# Reshaping a minibinder against an ABM domain protein

The target is an ABM domain-containing protein. Its binding site combines an exposed β-strand with a neighbouring helical surface.

Target sequence: MKNVIVAQISVKKEFNTEFLDFAEIMVTKSNNEDGCITYRLNKDVYNDNEYLFYEEYINKEAIDFHNTSSHFIDFINKISPMLLKEPIINIY

Starting minibinder, 82 residues: MKQYRLKYYRIPAETKEEAKKVFKEVVKLLKELAKENPDKNLKPVKEDEDKIFIEGDDGFYLIAGIGEDGKTPVIQIFIPEE

The two are predicted to dock like this:
Amino acid sequence: MKNVIVAQISVKKEFNTEFLDFAEIMVTKSNNEDGCITYRLNKDVYNDNEYLFYEEYINKEAIDFHNTSSHFIDFINKISPMLLKEPIINIY
Amino acid sequence: MKQYRLKYYRIPAETKEEAKKVFKEVVKLLKELAKENPDKNLKPVKEDEDKIFIEGDDGFYLIAGIGEDGKTPVIQIFIPEE
Repeated sequence: MKNVIVAQISVKKEFNTEFLDFAEIMVTKSNNEDGCITYRLNKDVYNDNEYLFYEEYINKEAIDFHNTSSHFIDFINKISPMLLKEPIINIY
Repeated sequence: MKQYRLKYYRIPAETKEEAKKVFKEVVKLLKELAKENPDKNLKPVKEDEDKIFIEGDDGFYLIAGIGEDGKTPVIQIFIPEE
């Protein structure tokens, strides 16, 4: 059974383009992690400021690596002023 | 399924040296809070010079680290939601 994370991110509309620039870096670096199977960003077609990260990892250790990675920490640092509300993270 | 709300705190510093000092103080504070809240059973599960990952009962966990610029400690708190 895969370890799956779904993260819901609500962005202030004026920051959509800047958010996507940083998110591209996050997606690229996350997919380069040895334990990351899939790391995708989806945009809500009806709410263009609502985003979903779909993530699959080989095990819990891979998730712990991702969560402590420099690119994850840097991403949170960069996007924090752009968010409407705290991200919601579901782990399956 | 476990759902979390992610809270985060940024503590930007002027220099990389100041950021390292701030991070050491953050780690010290987090460890003191773990001792003051024994019912949470907070344990460091991963720690090095620029990162700490603390896990507790009930799925609560904390990550503190310094980003790639070397100047901004970030504390991330994953708060379980029901």

The binder's first strand pairs with the target backbone at Pro87, Ile89 and Ile91, while its sheet covers the helical stretch from target Lys60 to Pro81. All structures and binding outcomes here are predictions, with no measurements behind them. Each mutant is made from, and compared with, the current lead, initially the starting design.

## The sheet against the target helices

The binder mutations R10K and F53Q leave predicted binding unchanged. Lys10 keeps a hydrogen bond to the backbone of target Asn77 and trades the one to its side chain for target Ser80. Gln53 gives up contact with target Thr68 but hydrogen-bonds to Asp64. These exchanges may balance, and the starting design stays.

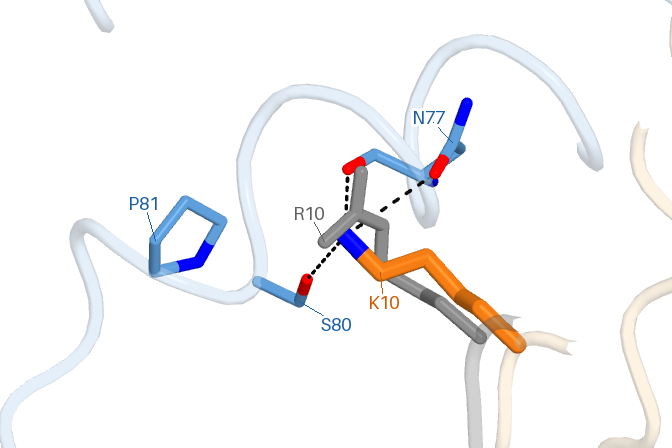
R10K near target Asn77, Ser80 and Pro81, with the old side chain gray, the new one orange and target residues blue. Throughout, dashed lines are the polar contacts of just the one model drawn; the text counts only contacts that most of the models share.

Y8M with K51R comes out ahead in the prediction and becomes the current lead. Binder Met8 loses tyrosine's hydrogen bond to the target Ser80 backbone, but still touches Ile76, Ser80 and Leu83 and adds Pro87. A flexible nonpolar chain may suit this largely hydrophobic patch. Binder Arg51 keeps its hold on target Thr68 and reaches Ile73, so either mutation could be responsible.

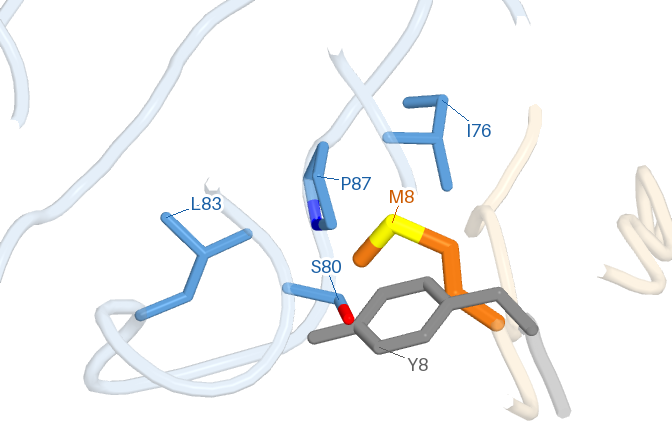
Y8M among target Ile76, Ser80, Leu83 and Pro87.

For L29E with G67A, the predicted effect is positive, and both are kept. Binder Gly67 only grazes target Ile73 and Asp74, whereas alanine, with its added methyl, rests against Asn77. Position 29, in the binder's helix, makes no lasting target contact in either form, though an indirect contribution remains possible.

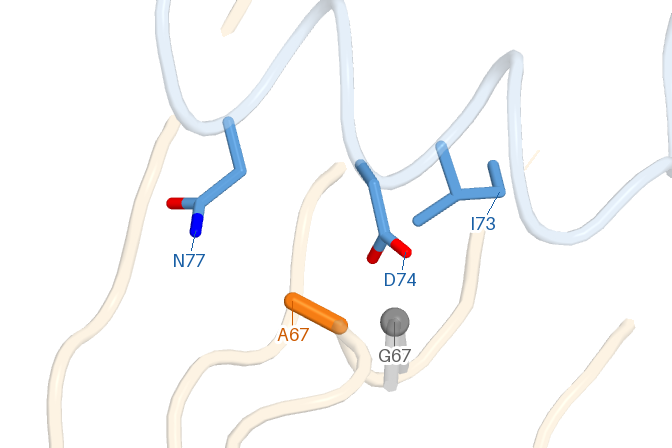
G67A beside target Ile73, Asp74 and Asn77.

Combining R51V and A67E is predicted to be severely damaging, so neither is kept. Valine cannot make arginine's hydrogen bonds to target Ser70 and the Thr68 backbone, and it no longer reaches Ile73. Binder Glu67 forms a salt bridge with target Lys78 but also sits close to Asp74. Lost bonds and repulsion between the acids may both contribute.

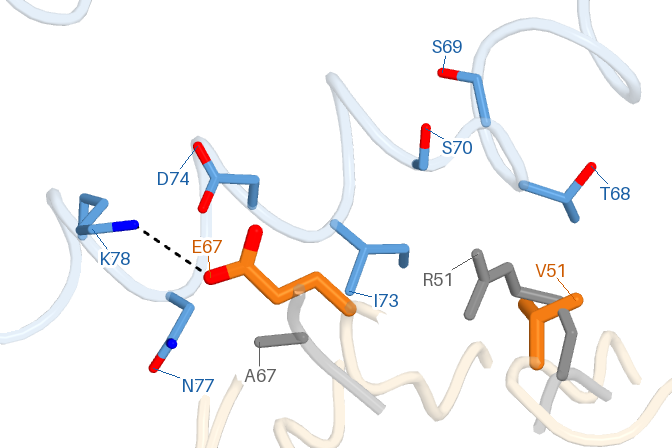
A67E and R51V with target Thr68, Ser70, Ile73, Asp74 and Lys78.

Predicted binding is reduced by R10N with F78E, and the current lead stands. Binder Asn10 still hydrogen-bonds to target Asn77 and adds Ser80, but falls short of Pro81. Binder Phe78 lies against target Ile89, which glutamate hardly reaches. Putting a charge beside that hydrophobic residue is a plausible cost.

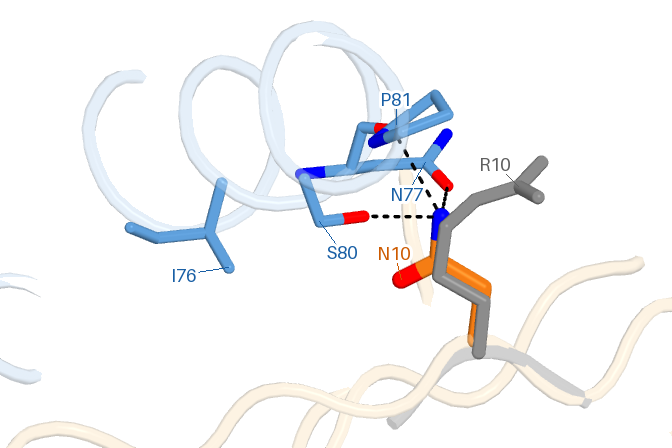
R10N near target Ile76, Asn77, Ser80 and Pro81.

## The paired strand

K2M alone is predicted to be advantageous and joins the current lead. Both lysine and methionine pair with target Ile91 through the backbone, and elsewhere binder Glu68 loses a hydrogen bond to target Asp74. The contacts do not explain the gain.

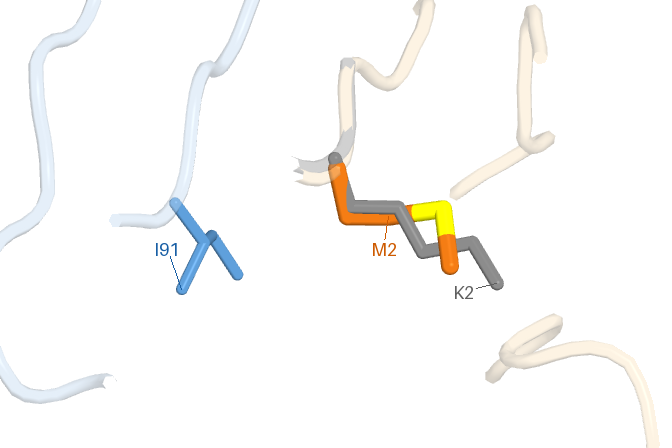
K2M opposite target Ile91.

Next door, Q3R is predicted to be tolerated, but is not adopted. Arginine lies against target Ile88 and Asn90 as glutamine does, and its charge finds no partner.

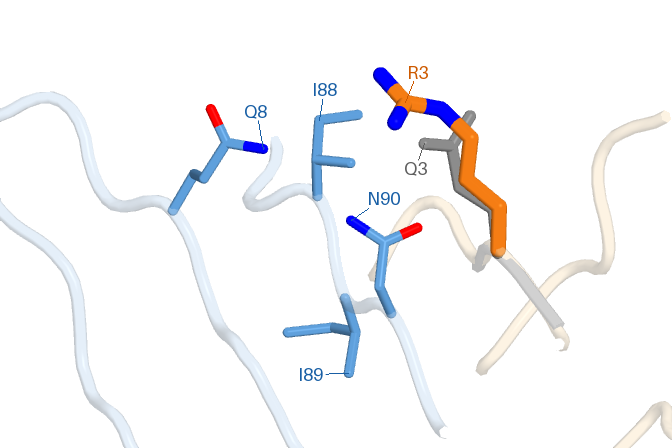
Q3R with target Gln8, Ile88, Ile89 and Asn90.

The mutant carrying M8Y and R10K falls far behind in the prediction and is dropped. Binder Tyr8 lacks methionine's contact with target Pro87, while Lys10 loses target Pro81 but keeps the bonds to Asn77. Since R10K is tolerated in an earlier pairing, suspicion falls on the rigid tyrosine, although this mutant does not isolate it.

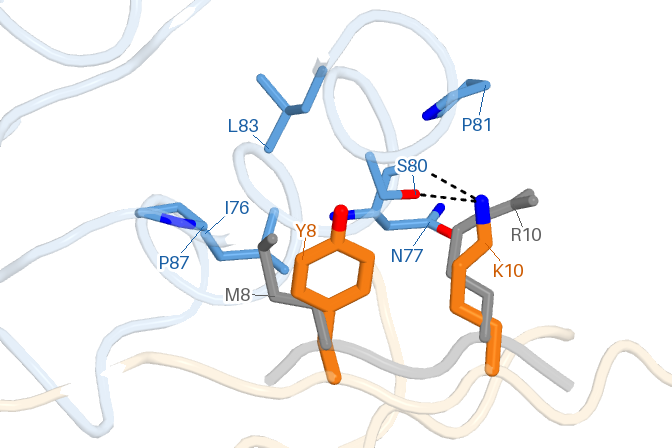
M8Y and R10K with target Ile76, Asn77, Ser80, Pro81, Leu83 and Pro87.

## The centre of the sheet and its surroundings

With I63L and F78M, predicted binding is improved, giving a new current lead. Binder residue 63 moves its contact from polar target Asn67 and Thr68 to Phe72, a natural partner for leucine. Met78 gives up target Phe72 but retains Ile89. Elsewhere, binder Phe53 reaches target Asn67 and binder Asp58 forms a salt bridge with target Lys2, so the benefit may reflect broader repacking.

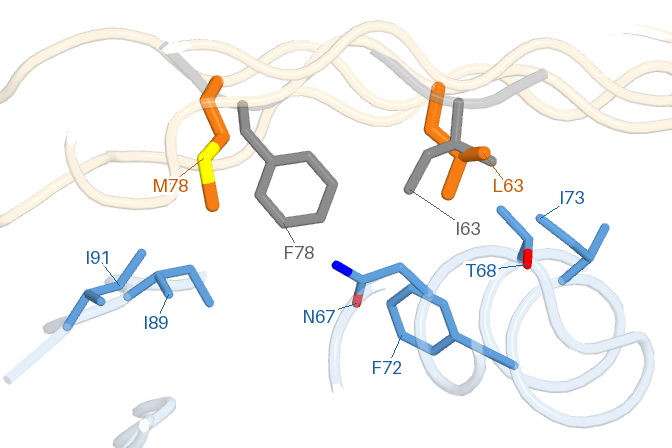
I63L and F78M with target Asn67, Thr68, Phe72 and Ile89.

M2K plus R10Q has a strongly negative predicted effect and is discarded. Binder residue 2 still pairs with target Ile91, and Gln10 keeps the hydrogen bonds to target Asn77 while losing Pro81. The new contacts of binder Phe53 and Asp58 disappear, as does the bond from binder Gln3 to target Asn90. These scattered losses may add up, but none clearly accounts for so large a drop.

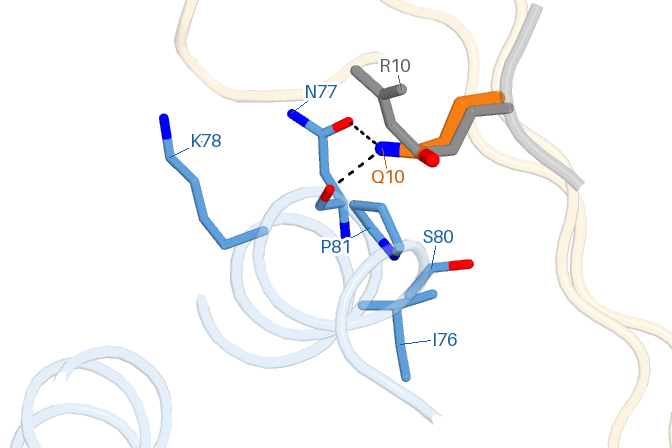
R10Q near target Asn77, Lys78, Ser80 and Pro81.

F53N together with V74F sharply reduces predicted binding, leaving the current lead in place. Asn53 loses all of phenylalanine's contacts with target Asp64, Asn67 and Thr68. Binder Val74 nestles among target Ile73, Ile76 and Asn77, whereas Phe74 touches only Ile73. The binder shifts, and its Met8 loses much of its patch. Removing bulk at one spot and adding it at another probably spoils the fit.

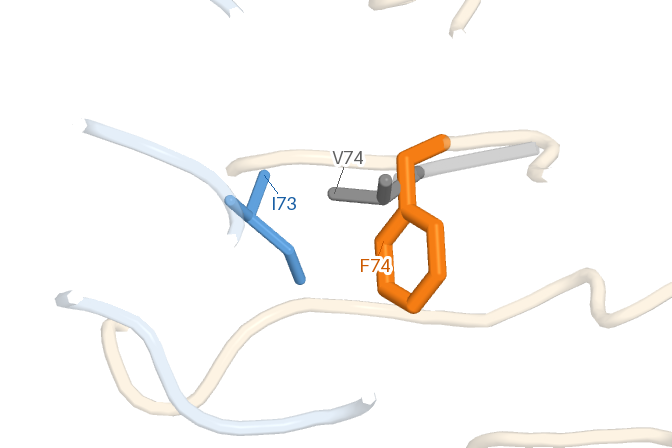
V74F beside target Ile73, with the old binder laid onto the new pose.

F53Y with Q76A is predicted to be advantageous, and both carry forward. Tyrosine preserves the ring's contacts with target Asp64, Asn67 and Thr68 and adds hydrogen bonds to the first two, which suits this polar surface. Binder Ala76 largely gives up glutamine's contacts with target Phe72 and Ile76, while binder Tyr61 now meets target Asn67. The new hydrogen bonds are an appealing explanation, but the smaller residue may also help the sheet settle.

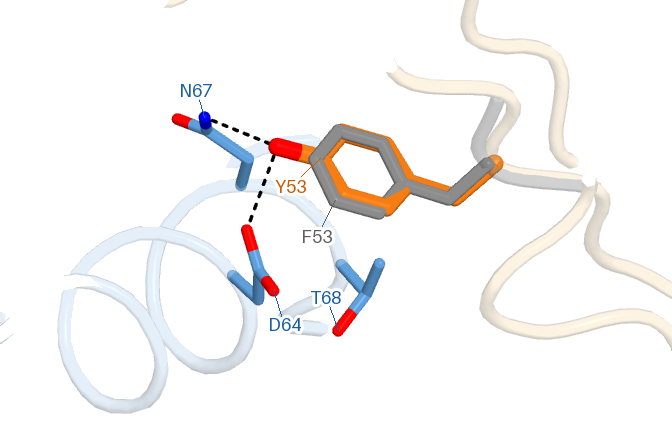
F53Y against target Asp64, Asn67 and Thr68.

## The loop and the rim

K24D with T72G comes out behind in the prediction and is set aside. Position 24, on the binder's helix, has no stable target contact before or after. Glycine removes the contact between binder Thr72 and target Asn77 and may loosen the loop. Binder Arg10, Leu63 and Met78 also lose touch with target Pro81, Ile73 and Ile89, respectively.

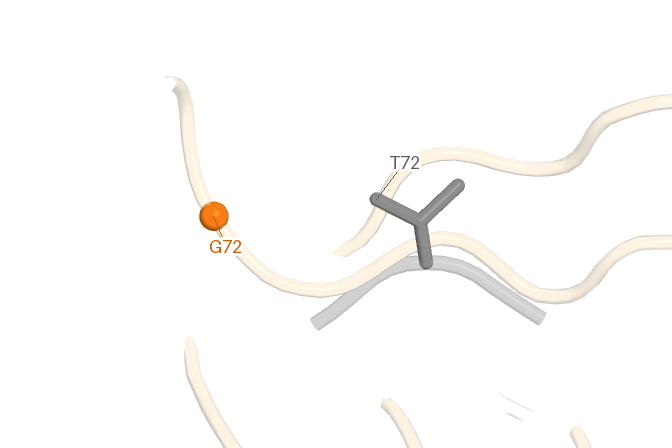
T72G with the old binder laid onto the new pose and no target residue close enough to draw.

Pairing Q3R with V22A has a neutral predicted effect, and the current lead is retained. Arg3 stays on target Ile88 but lets go of Asn90, which binder Met1 now touches, perhaps in compensation. Neither valine nor alanine at binder position 22 steadily engages the target.

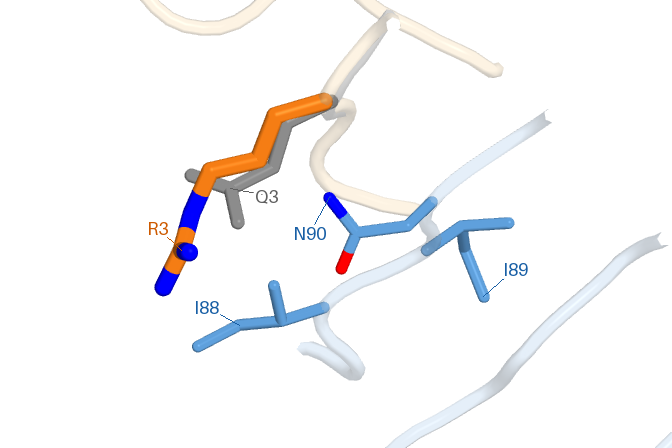
Q3R alongside target Ile88, Ile89 and Asn90.

Predicted binding is unchanged by M2K with E68D, so neither is taken up. Backbone pairing with target Ile91 persists. Binder Asp68 keeps both the backbone hydrogen bond with target Asp74 and the closeness of their negative charges, so shortening the acid alters little.

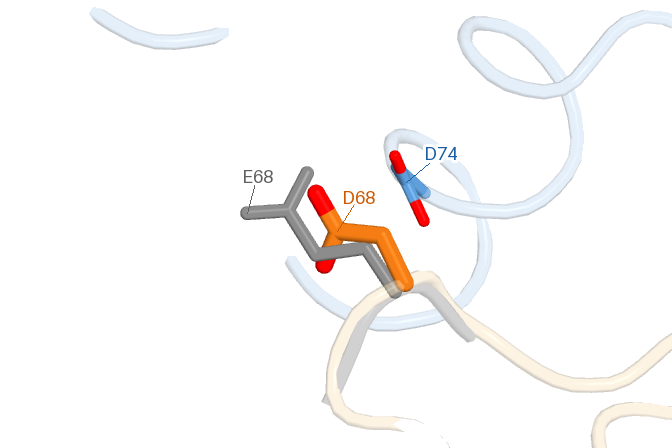
E68D next to target Asp74.

M2K with R10T is predicted to be tolerated, without displacing the current lead. Lys2 maintains the strand pairing, but Thr10 only brushes target Asn77 and Ser80, losing arginine's hydrogen bonds and its Pro81 contact. Those interactions therefore seem dispensable here, which cautions against blaming earlier setbacks simply on the loss of binder Arg10 or Met2.

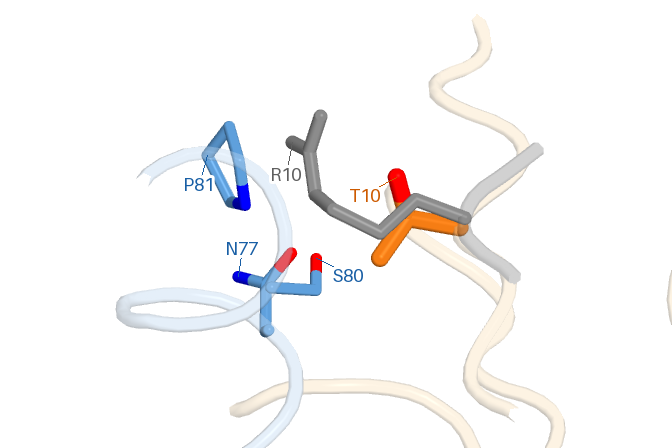
R10T near target Asn77, Ser80 and Pro81.

## The whole interface

The best design carries K2M, Y8M, L29E, K51R, F53Y, I63L, G67A, Q76A and F78M. It comes out far ahead of the start in the prediction, with a confidently modelled interface.

Final sequence: MMQYRLKMYRIPAETKEEAKKVFKEVVKELKELAKENPDKNLKPVKEDEDRIYIEGDDGFYLLAGIAEDGKTPVIAIMIPEE

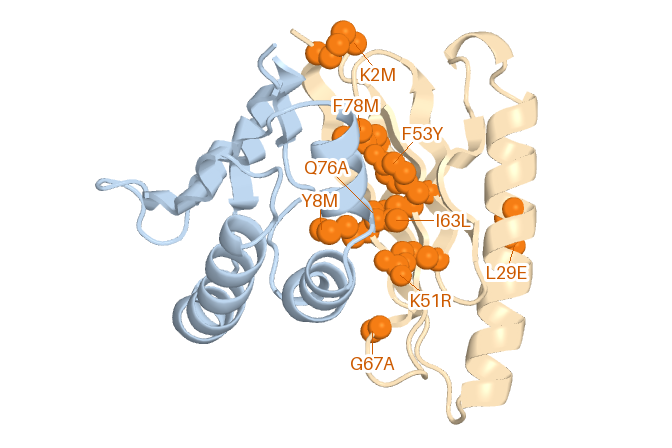
The final complex, with the target pale blue, the binder pale orange and side chains that differ from the start as orange spheres.

The predictions favor a binder whose residues 2, 4 and 6 pair with the target's exposed strand through the backbone, flanked by nonpolar side chains of moderate size. Binder Met8 covers target Ile76 and Pro87, Leu63 meets target Phe72, Val74 fits against target Ile73 and Ile76, and Met78 reaches target Ile89.

On the polar helical surface, they favor side chains that both pack and hydrogen-bond: binder Tyr53 at target Asp64 and Asn67, and binder Arg51 at target Thr68. Small binder residues, Ala67 and Thr72, sit against target Asn77. Binder position 3 accepts arginine, while the preferences at 2 and 10 appear to depend on context.

The choices to avoid, each inferred from paired mutations, are acids at binder positions 67 and 78, large rings at 8 and 74, valine at 51, asparagine at 53 and glycine at 72.